# Varying an antibody Fv against a Burkholderia GntR family protein

The starting design was an antibody Fv modelled against a bacterial regulatory protein of the GntR family from Burkholderia. All structures and outcomes here are computed predictions, untested by experiment.

Target sequence: MQGFIETAVGRASESRATRLAQDWRPDFSRIRGHVAFAIADQIEEAIRAGLFRPGDRLPSQQAIADSLGFHPNTVYAAFREVARRGLIKGFAGRGTLVLDYALS

Starting design: VH: EVQLVESGAEVKKPGSSVKVSCKASGYTSANSETHWVRQAPGQGLEWMGGIAHFLGGAYYAQKFQGRVTITADESTSTAYMELSSLRSEDTAVYYCARVSYIYGVVEAVWGQGTTVTVSS VL: QSALTQPASVSGSLGQSVTISCTGTSSDVGGLDFVSWYQQHPGKAPNLMIYETNRASGVSNRFSGSKSGNTASLTISGLQAEDEADYYCSSEGDNGIYVFGGGTKLTVL

Structure prediction before any mutation:
């Protein structure tokens, strides 16, 4: 029964750096060509720049889709591509988490 | 290269528990997972659950939720799977598999399997 | 209680090609859904053959994988006697949950 529930209280108790990472969104003006790959590249860029550390949660696919004005399936394809790169993985009840890419 | 060695075969009574170990030797990546997969005689593969080593958290197939506990001891590079309230249909070979994610590449290594027999 | 459906058996003659299908009865839309293929000889642990469309290290290029919609396929060309084995697909959902197909016994005639 007990799962991790993200609430306003939970977000308020997170570190400032974690809060800033949760507010991150892909830059629409930099999306050209294959849209899903462009989004995936920006997610990887953010991970490698240290905005998302191992164990950090990415913004939701829906939040990204809403921000960009794309269909959720397009963001899903981007997440799948980042996962194929070995950088993220989804966990039931925990969202999409960044893997320890520094060891890979 | 990683090698996985599982603990030896076990014979158990119904209602008891079994704990199978899976020791990794050689290079292991924190960016890896250990999965537990069983196979009843003459049957297919059945995923039971896994553990992401750097997170320390385990996750389980719904069928086994409440009966399986998966843990890891990183100081000994050993993962454990404990199955409780054993029944005759739990008779199977229990495999561990270590899956590693290396940018764009996935590797998997399997243990030799542990036979667990549940009989009255 | 697999959500992935495979034919129980397939057969092919030496030197020919065979395709084994793997069809999901439900896919996790919005998830991270990756299909893998495993070969298992009698009495042995399974071996990873294909992750999505990429062959595992040391796997012959006679093995190829594809995926379209809710169906994945493993194609084995140039069948050899050693290819006679059980083949399993698996799917990793966006929640980290794995599911195996029921397995397909390949008989080489």
């Amino acid at each position: 029964m007990q799962g991790f529930i993200e609430t306003a209280v939970g977000r308020a108790s997170e570190s400032r750096a974690t809060r800033l990472a949760q507010d991150w969104r892909p830059d629409f003006s930099r999306i050209r060509g294959h849209v899903a790959f462009a989004i995936a590249d920006q997610i990887e860029e953010a991970i490698r720049a240290g905005l998302f550390r191992p164990g950090d949660r990415l913004p939701s696919q829906q939040a990204i889709a809403d921000s960009l004005g794309f269909h959720p399936n397009t963001v899903y394809a981007a997440f799948r591509e980042v996962a194929r790169r070995g950088l993220i993985k989804g966990f039931a009840g925990r969202g999409t988490l960044v893997l320890d890419y520094a060891l890979s | 290269e990683v090698q996985l060695v599982e603990s030896g075969a076990e014979v158990k009574k119904p209602g008891s528990s079994v704990k199978v170990s899976c020791k990794a030797s050689g290079y292991t990546s924190a960016n890896s997972e250990t999965h537990w997969v069983r196979q009843a005689p003459g049957q297919g593969l059945e995923w039971m659950g896994g553990i992401a080593h750097f997170l320390g958290g385990a996750y389980y197939a719904q069928k086994f939720q409440g009966r399986v506990t998966i843990t890891a001891d990183e100081s000994t590079s050993t993962a454990y799977m404990e199955l409780s309230s054993l029944r005759s249909e739990d008779t199977a070979v229990y495999y561990c598999a270590r899956v590693s994610y290396i940018y764009g590449v996935v590797e998997a290594v399997w243990g030799q399997g542990t036979t667990v027999t549940v009989s009255s | 209680q697999s959500a992935l459906t495979q034919p129980a058996s397939v057969s092919g003659s030496l030197g020919q090609s065979v395709t084994i299908s793997c069809t999901g009865t439900s896919s996790d839309v919005g998830g991270l859904d990756f299909v893998s293929w495993y070969q298992q000889h009698p009495g042995k642990a399974p071996n990873l053959m294909i992750y999505e469309t990429n062959r595992a290290s040391g796997v012959s290029n006679r093995f190829s994988g594809s995926k379209s919609g809710n169906t994945a396929s493993l194609t084995i060309s140039g069948l050899q006697a050693e290819d006679e084995a059980d083949y399993y697909c698996s799917s990793e959902g966006d929640n980290g949950i794995y599911v195996f197909g029921g397995g397909t016994k390949l008989t080489v005639l």

Binder residues are marked HC (heavy chain) or LC (light chain), and unmarked residues belong to the target. Numbering runs sequentially along each chain and follows no antibody scheme.

In the starting complex, HC E33 and LC E92 both formed salt bridges with the target's strand residue K89. From CDR-H2, HC A52, HC L55 and HC Y59 surrounded F91, while HC F54 lay against P54, L99 and D100. HC N31 hydrogen-bonded to the D100 backbone, and HC Y103 to E44. In CDR-L1, LC F34 covered helical residues R80, A83 and R84. In CDR-L3, LC N95 and LC G96 made backbone hydrogen bonds with A92 and G90, respectively. Each step was made from, and compared with, the baseline, meaning the best design so far.

Step 1. HC I102L with LC G30R weakened predicted binding. HC I102, in CDR-H3, had no steady target contact, and LC G30, in CDR-L1, only grazed Y76. The variant could not be placed reliably, so neither mutation could be singled out, and the start remained the baseline.

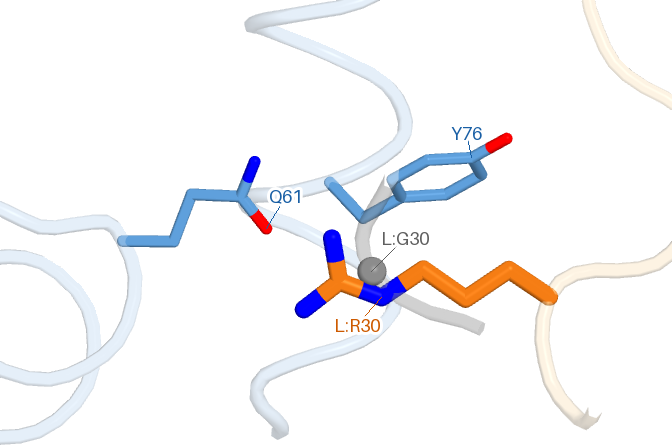
LC G30R near target Q61 and Y76, overlaid on the earlier pose, with the old side chain gray, the new one orange and target residues blue. In every panel, a dashed line is a polar contact in that particular model; the text counts only contacts that most of the models share.

Step 2. HC E33D, LC G31D and LC G96S together were expected to hurt. No dependable pose emerged. The shorter aspartate at HC 33 may have reached K89 less easily, but the variant also replaced glycines beside Y76 and G90, leaving the cause open.

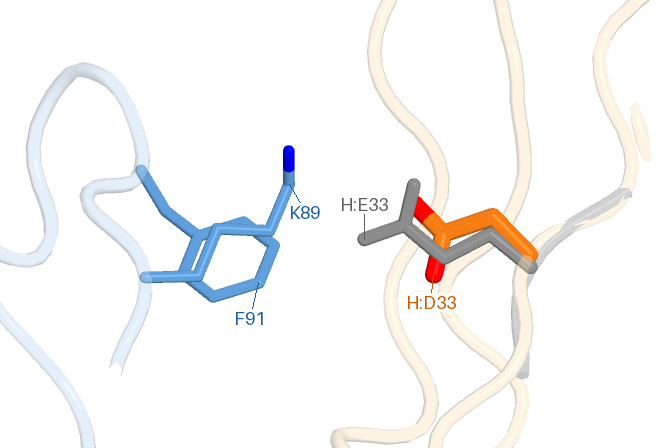
HC E33D with target K89 and F91, overlaid on the earlier pose.

Step 3. With LC G31L alone, predicted binding was weaker. This CDR-L1 glycine had only brushed Y76, and the variant's placement was uncertain. Glycine fits tight spaces and unusual backbone angles, so it can matter to a loop while making little contact.

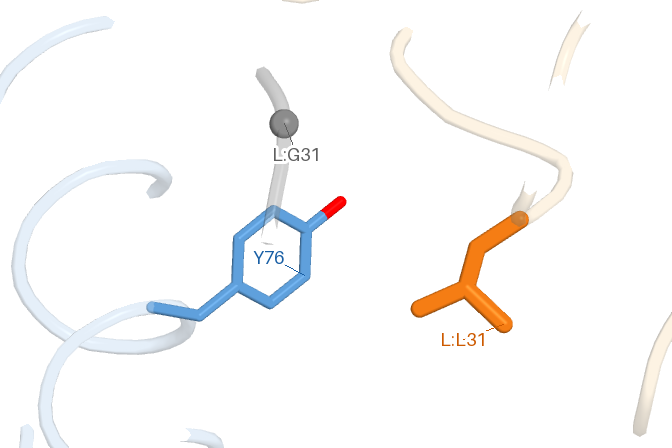
LC G31L beside target Y76, overlaid on the earlier pose.

Step 4. Combining HC E33W, LC E52K and LC N95Y made predicted binding far weaker. The mutations removed an acidic partner of K89, reversed a CDR-L2 charge that had no steady contact, and enlarged the residue against A92. Without a trustworthy pose, the lost salt bridge was only one plausible cause.

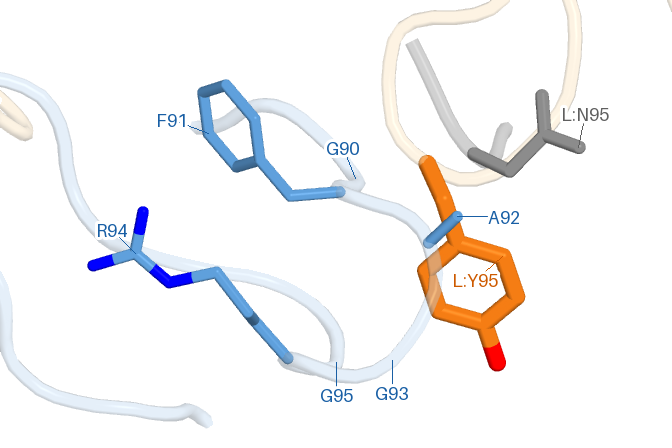
LC N95Y with target G90 through G95, overlaid on the earlier pose.

Step 5. HC S29F was expected to hurt. This CDR-H1 serine had no consistent target partner, and the variant lacked a clear pose, so contacts did not explain the result.

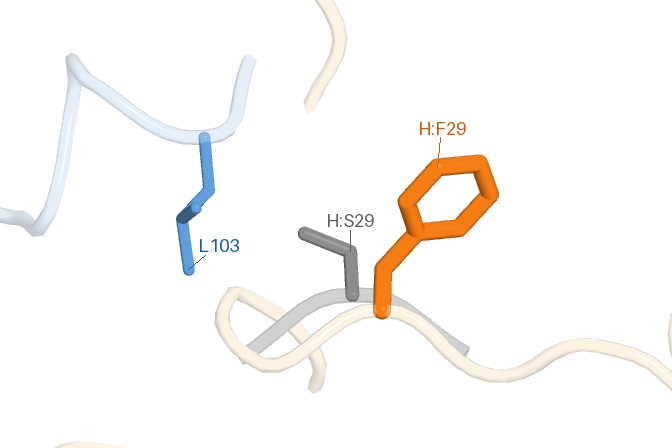
HC S29F and target L103, overlaid on the earlier pose.

Step 6. Pairing LC G31L with LC G96S gave weaker predicted binding. LC G96 had bonded to the G90 backbone, but the new complex was too uncertain to show whether that bond survived. Since LC G31L was unfavorable alone, the serine's own effect remained unknown.

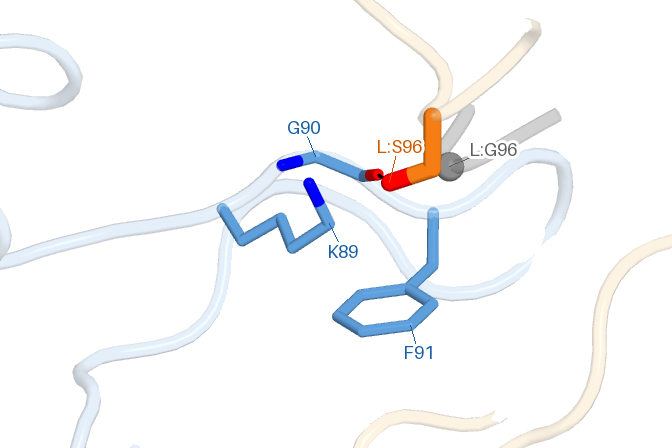
LC G96S with target K89, G90 and F91.

Step 7. HC G57I strengthened predicted binding and entered the baseline. The CDR-H2 glycine had scarcely reached R94, whereas isoleucine packed against both F91 and R94. A nonpolar side chain probably suited the surface offered by an aromatic ring and arginine's hydrocarbon stem.

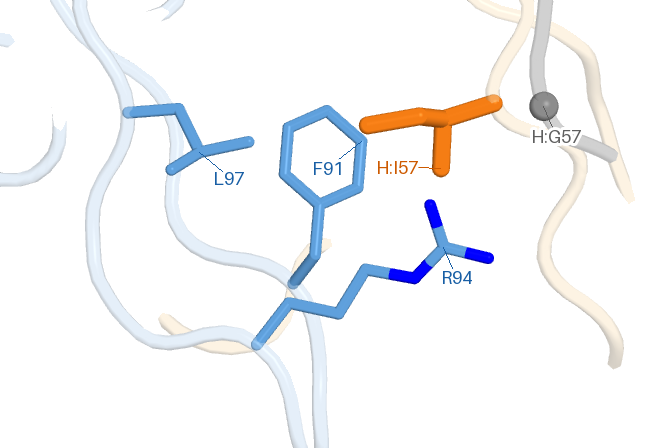
HC G57I with target F91, R94 and L97.

Step 8. LC F34E was expected to hurt. The ring had covered R80, A83 and R84, while glutamate only skimmed R80. Elsewhere, HC Y59 lost packing on K89, although HC N31 regained its bond to D100. An acid might seem a natural match for these arginines, but broad packing appeared to be worth more.

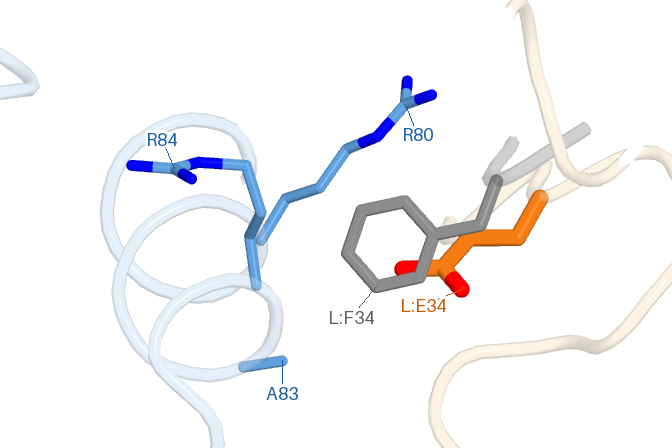
LC F34E with target R80, A83 and R84.

Step 9. HC I57L left predicted binding about the same, and isoleucine stayed. Leucine kept the F91 contact but not the one with R94, and HC N31 lost contact with L99. This suggested that covering F91 was the main contribution of HC 57.

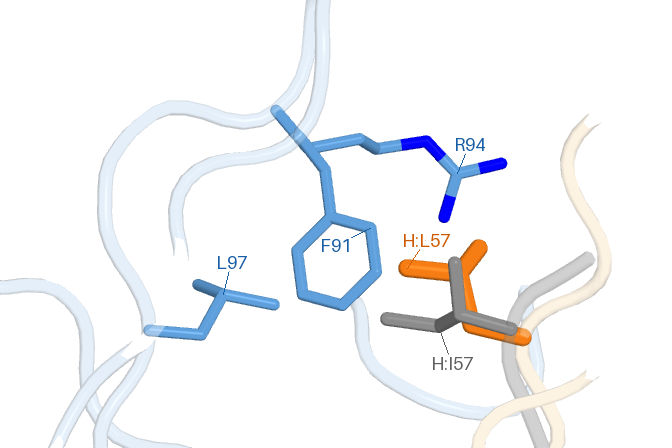
HC I57L with target F91, R94 and L97.

Step 10. After LC D33T and LC N95F, predicted binding was much weaker. In the baseline, LC D33 hydrogen-bonded to Y76 and LC N95 to the A92 backbone. The variant had no reliable pose. As in step 4, an aromatic residue at LC 95 accompanied a large loss, but it was never tried alone.

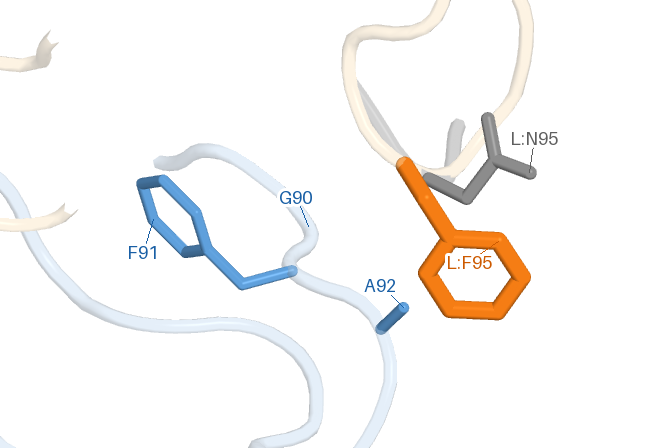
LC N95F with target G90, F91 and A92.

Step 11. HC F54R plus HC Y59E was expected to hurt. Arginine formed a salt bridge with D100, and glutamate formed one with R94 while bonding to the A92 backbone. However, the rings' contacts with P54 and K89 disappeared, as did that of LC D94 with Y76. The new charge pairs may not have repaid the lost packing and the cost of shedding water.

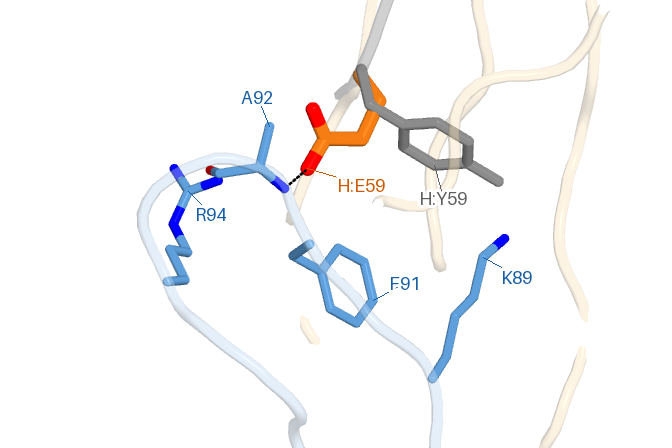
HC Y59E with target K89, F91, A92 and R94.

Step 12. With HC A30R and HC A52L, predicted binding was far stronger, and both were carried forward. Leucine kept alanine's contact with F91 and also reached L99. Arginine found no steady partner where alanine had grazed D100. Nearby, HC F54 gained L99, HC N31 bonded to the D100 backbone, and HC L55 shifted from F91 and L97 to target G55. Better filling of the hydrophobic patch was the likelier explanation, though neither mutation was isolated.

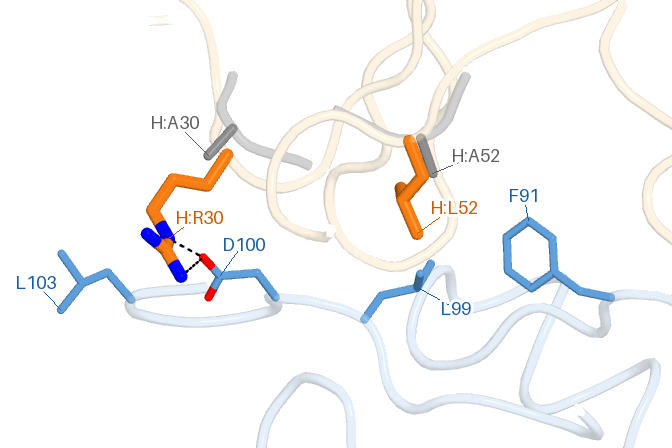
HC A52L and HC A30R with target F91, L99, D100 and L103.

Step 13. LC G93L was expected to hurt badly. Both residues made only glancing contact with R80, and HC Y103 lost its packing on L87. These changes hardly explained so large an effect; the shape of CDR-L3 may have depended on glycine.

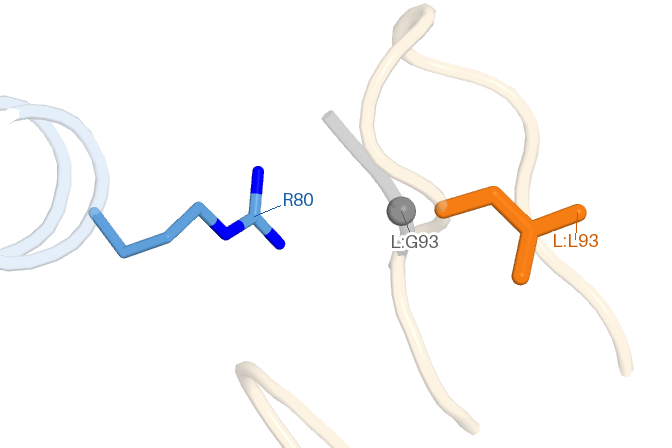
LC G93L beside target R80.

Step 14. LC L32Q, LC F34D and LC N54E together greatly weakened predicted binding. Glutamine gained contacts with Y76 and A77, aspartate traded the ring's packing for a salt bridge with R80, and LC 54 lost a faint contact with R84. Despite some gains elsewhere, HC N31 let go of D100 and HC Y103 of L87. The result agreed with step 8 in favoring a ring at LC 34, without isolating that cause.

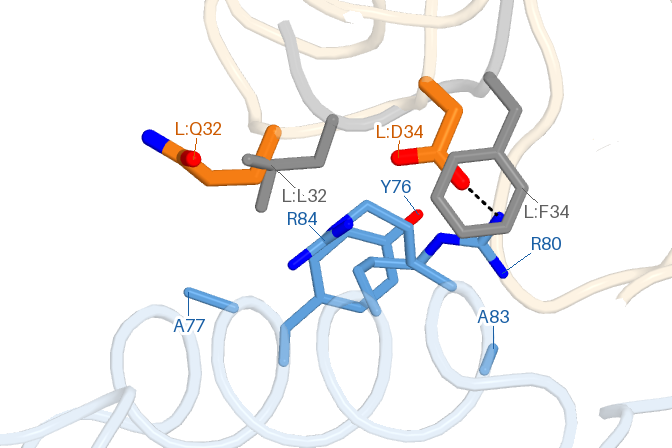
LC F34D and LC L32Q with target Y76, A77, R80, A83 and R84.

Step 15. HC N31R made predicted binding much weaker. Arginine lay along target D100, Y101 and A102 but lacked asparagine's hydrogen bond to the D100 backbone. HC Y101 also lost contact with G86, and HC Y103 with L87. A short, well-placed polar group seemed to suit this site better than a long charged one.

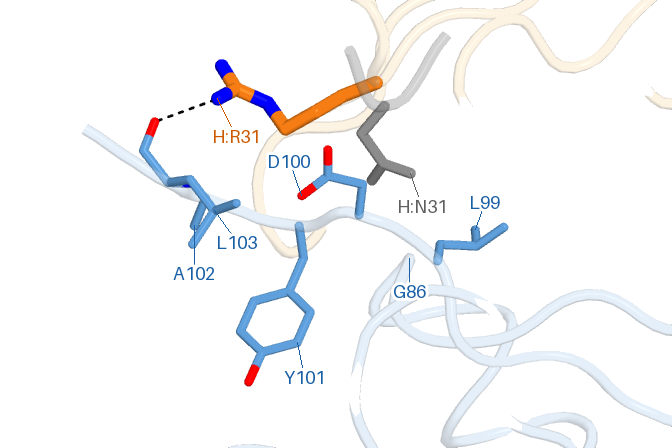
HC N31R with target G86 and L99 through L103.

Step 16. HC V105Y, LC G30R and LC D94L were jointly expected to help, and all joined the baseline. Leucine kept aspartate's contacts with Y76 and R80, adding F79 and a backbone bond to G90. Arginine packed against N73 and Y76 and bonded through its backbone to R80, while tyrosine merely brushed R84; neither position had held a steady contact before. LC D33 gained a salt bridge with R80 and HC Y59 a hydrogen bond to K89, though LC E92 lost a backbone bond to R80. Leucine plausibly suited the helix's aromatic face, but the credit could not be divided. LC G30R had also appeared in step 1, a warning against judging a mutation by its group.

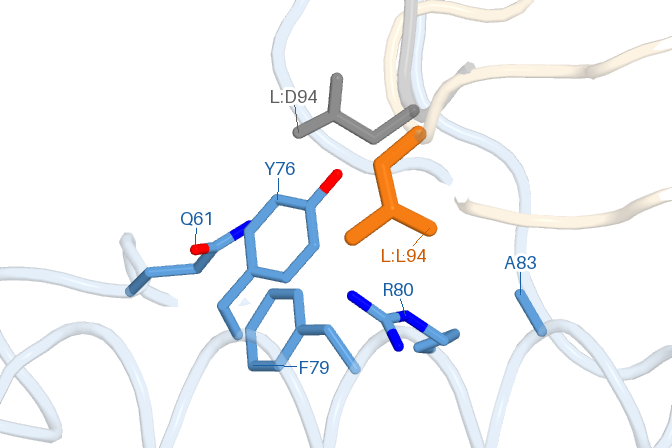
LC D94L with target Q61, Y76, F79, R80 and A83.

Step 17. For HC E33Y with LC N95L, predicted binding was far weaker. Tyrosine still touched K89 but could not form the salt bridge. Leucine packed more closely on G90 and A92, and HC G104 gained a backbone bond to R84, yet HC Y59 lost its bond to K89 and CDR-H3 lost packing on L87 and L99. The missing charge pair was a likely contributor.

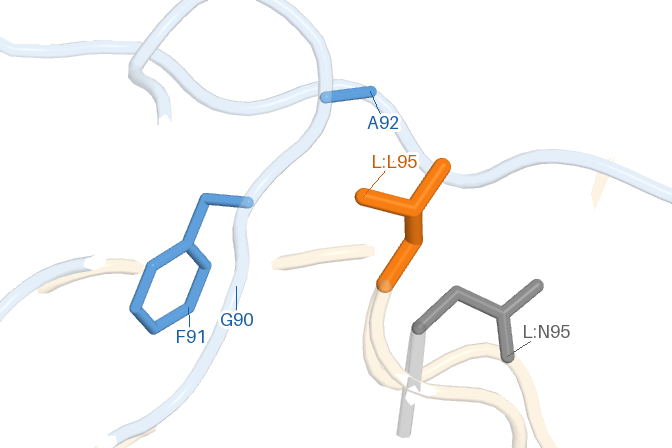
LC N95L with target G90, F91 and A92.

The best design overall came from step 16, with far stronger predicted binding than the start and a confidently modelled interface. It carried HC A30R, HC A52L, HC G57I, HC V105Y, LC G30R and LC D94L.

Final design: VH: EVQLVESGAEVKKPGSSVKVSCKASGYTSRNSETHWVRQAPGQGLEWMGGILHFLGIAYYAQKFQGRVTITADESTSTAYMELSSLRSEDTAVYYCARVSYIYGYVEAVWGQGTTVTVSS VL: QSALTQPASVSGSLGQSVTISCTGTSSDVRGLDFVSWYQQHPGKAPNLMIYETNRASGVSNRFSGSKSGNTASLTISGLQAEDEADYYCSSEGLNGIYVFGGGTKLTVL

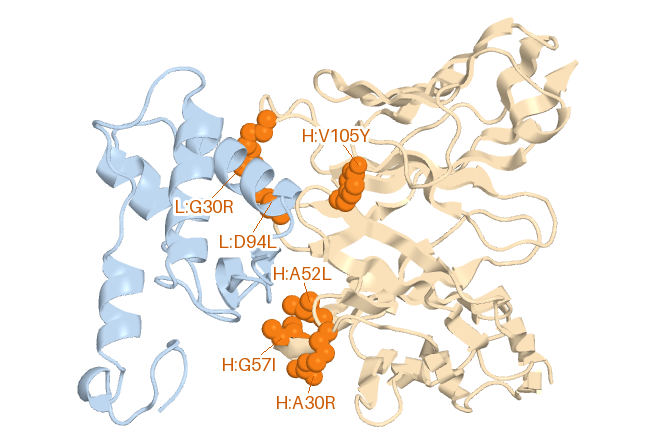
The final complex, with the target pale blue, the binder pale orange and side chains that differ from the start as orange spheres.

The predictions favored nonpolar cover over two target surfaces. Around F91 and L99, this meant leucine at HC 52, isoleucine or leucine at HC 57, and aromatic rings at HC 54 and HC 59. Along the helix from Y76 to R84, it meant phenylalanine at LC 34 and leucine at LC 94, accompanied by arginine at LC 30. The favored design also had specific polar contacts: HC E33 and LC E92 with K89, HC N31 with the D100 backbone, HC Y103 with E44, LC D33 with Y76 and R80, and the CDR-L3 backbone with G90.

The predictions argued against trading interface rings for charges, placing leucine at LC G31 or LC G93, and enlarging HC S29 to phenylalanine or HC N31 to arginine. They also disfavored replacing HC E33 or LC N95, although that evidence came only from combined mutations.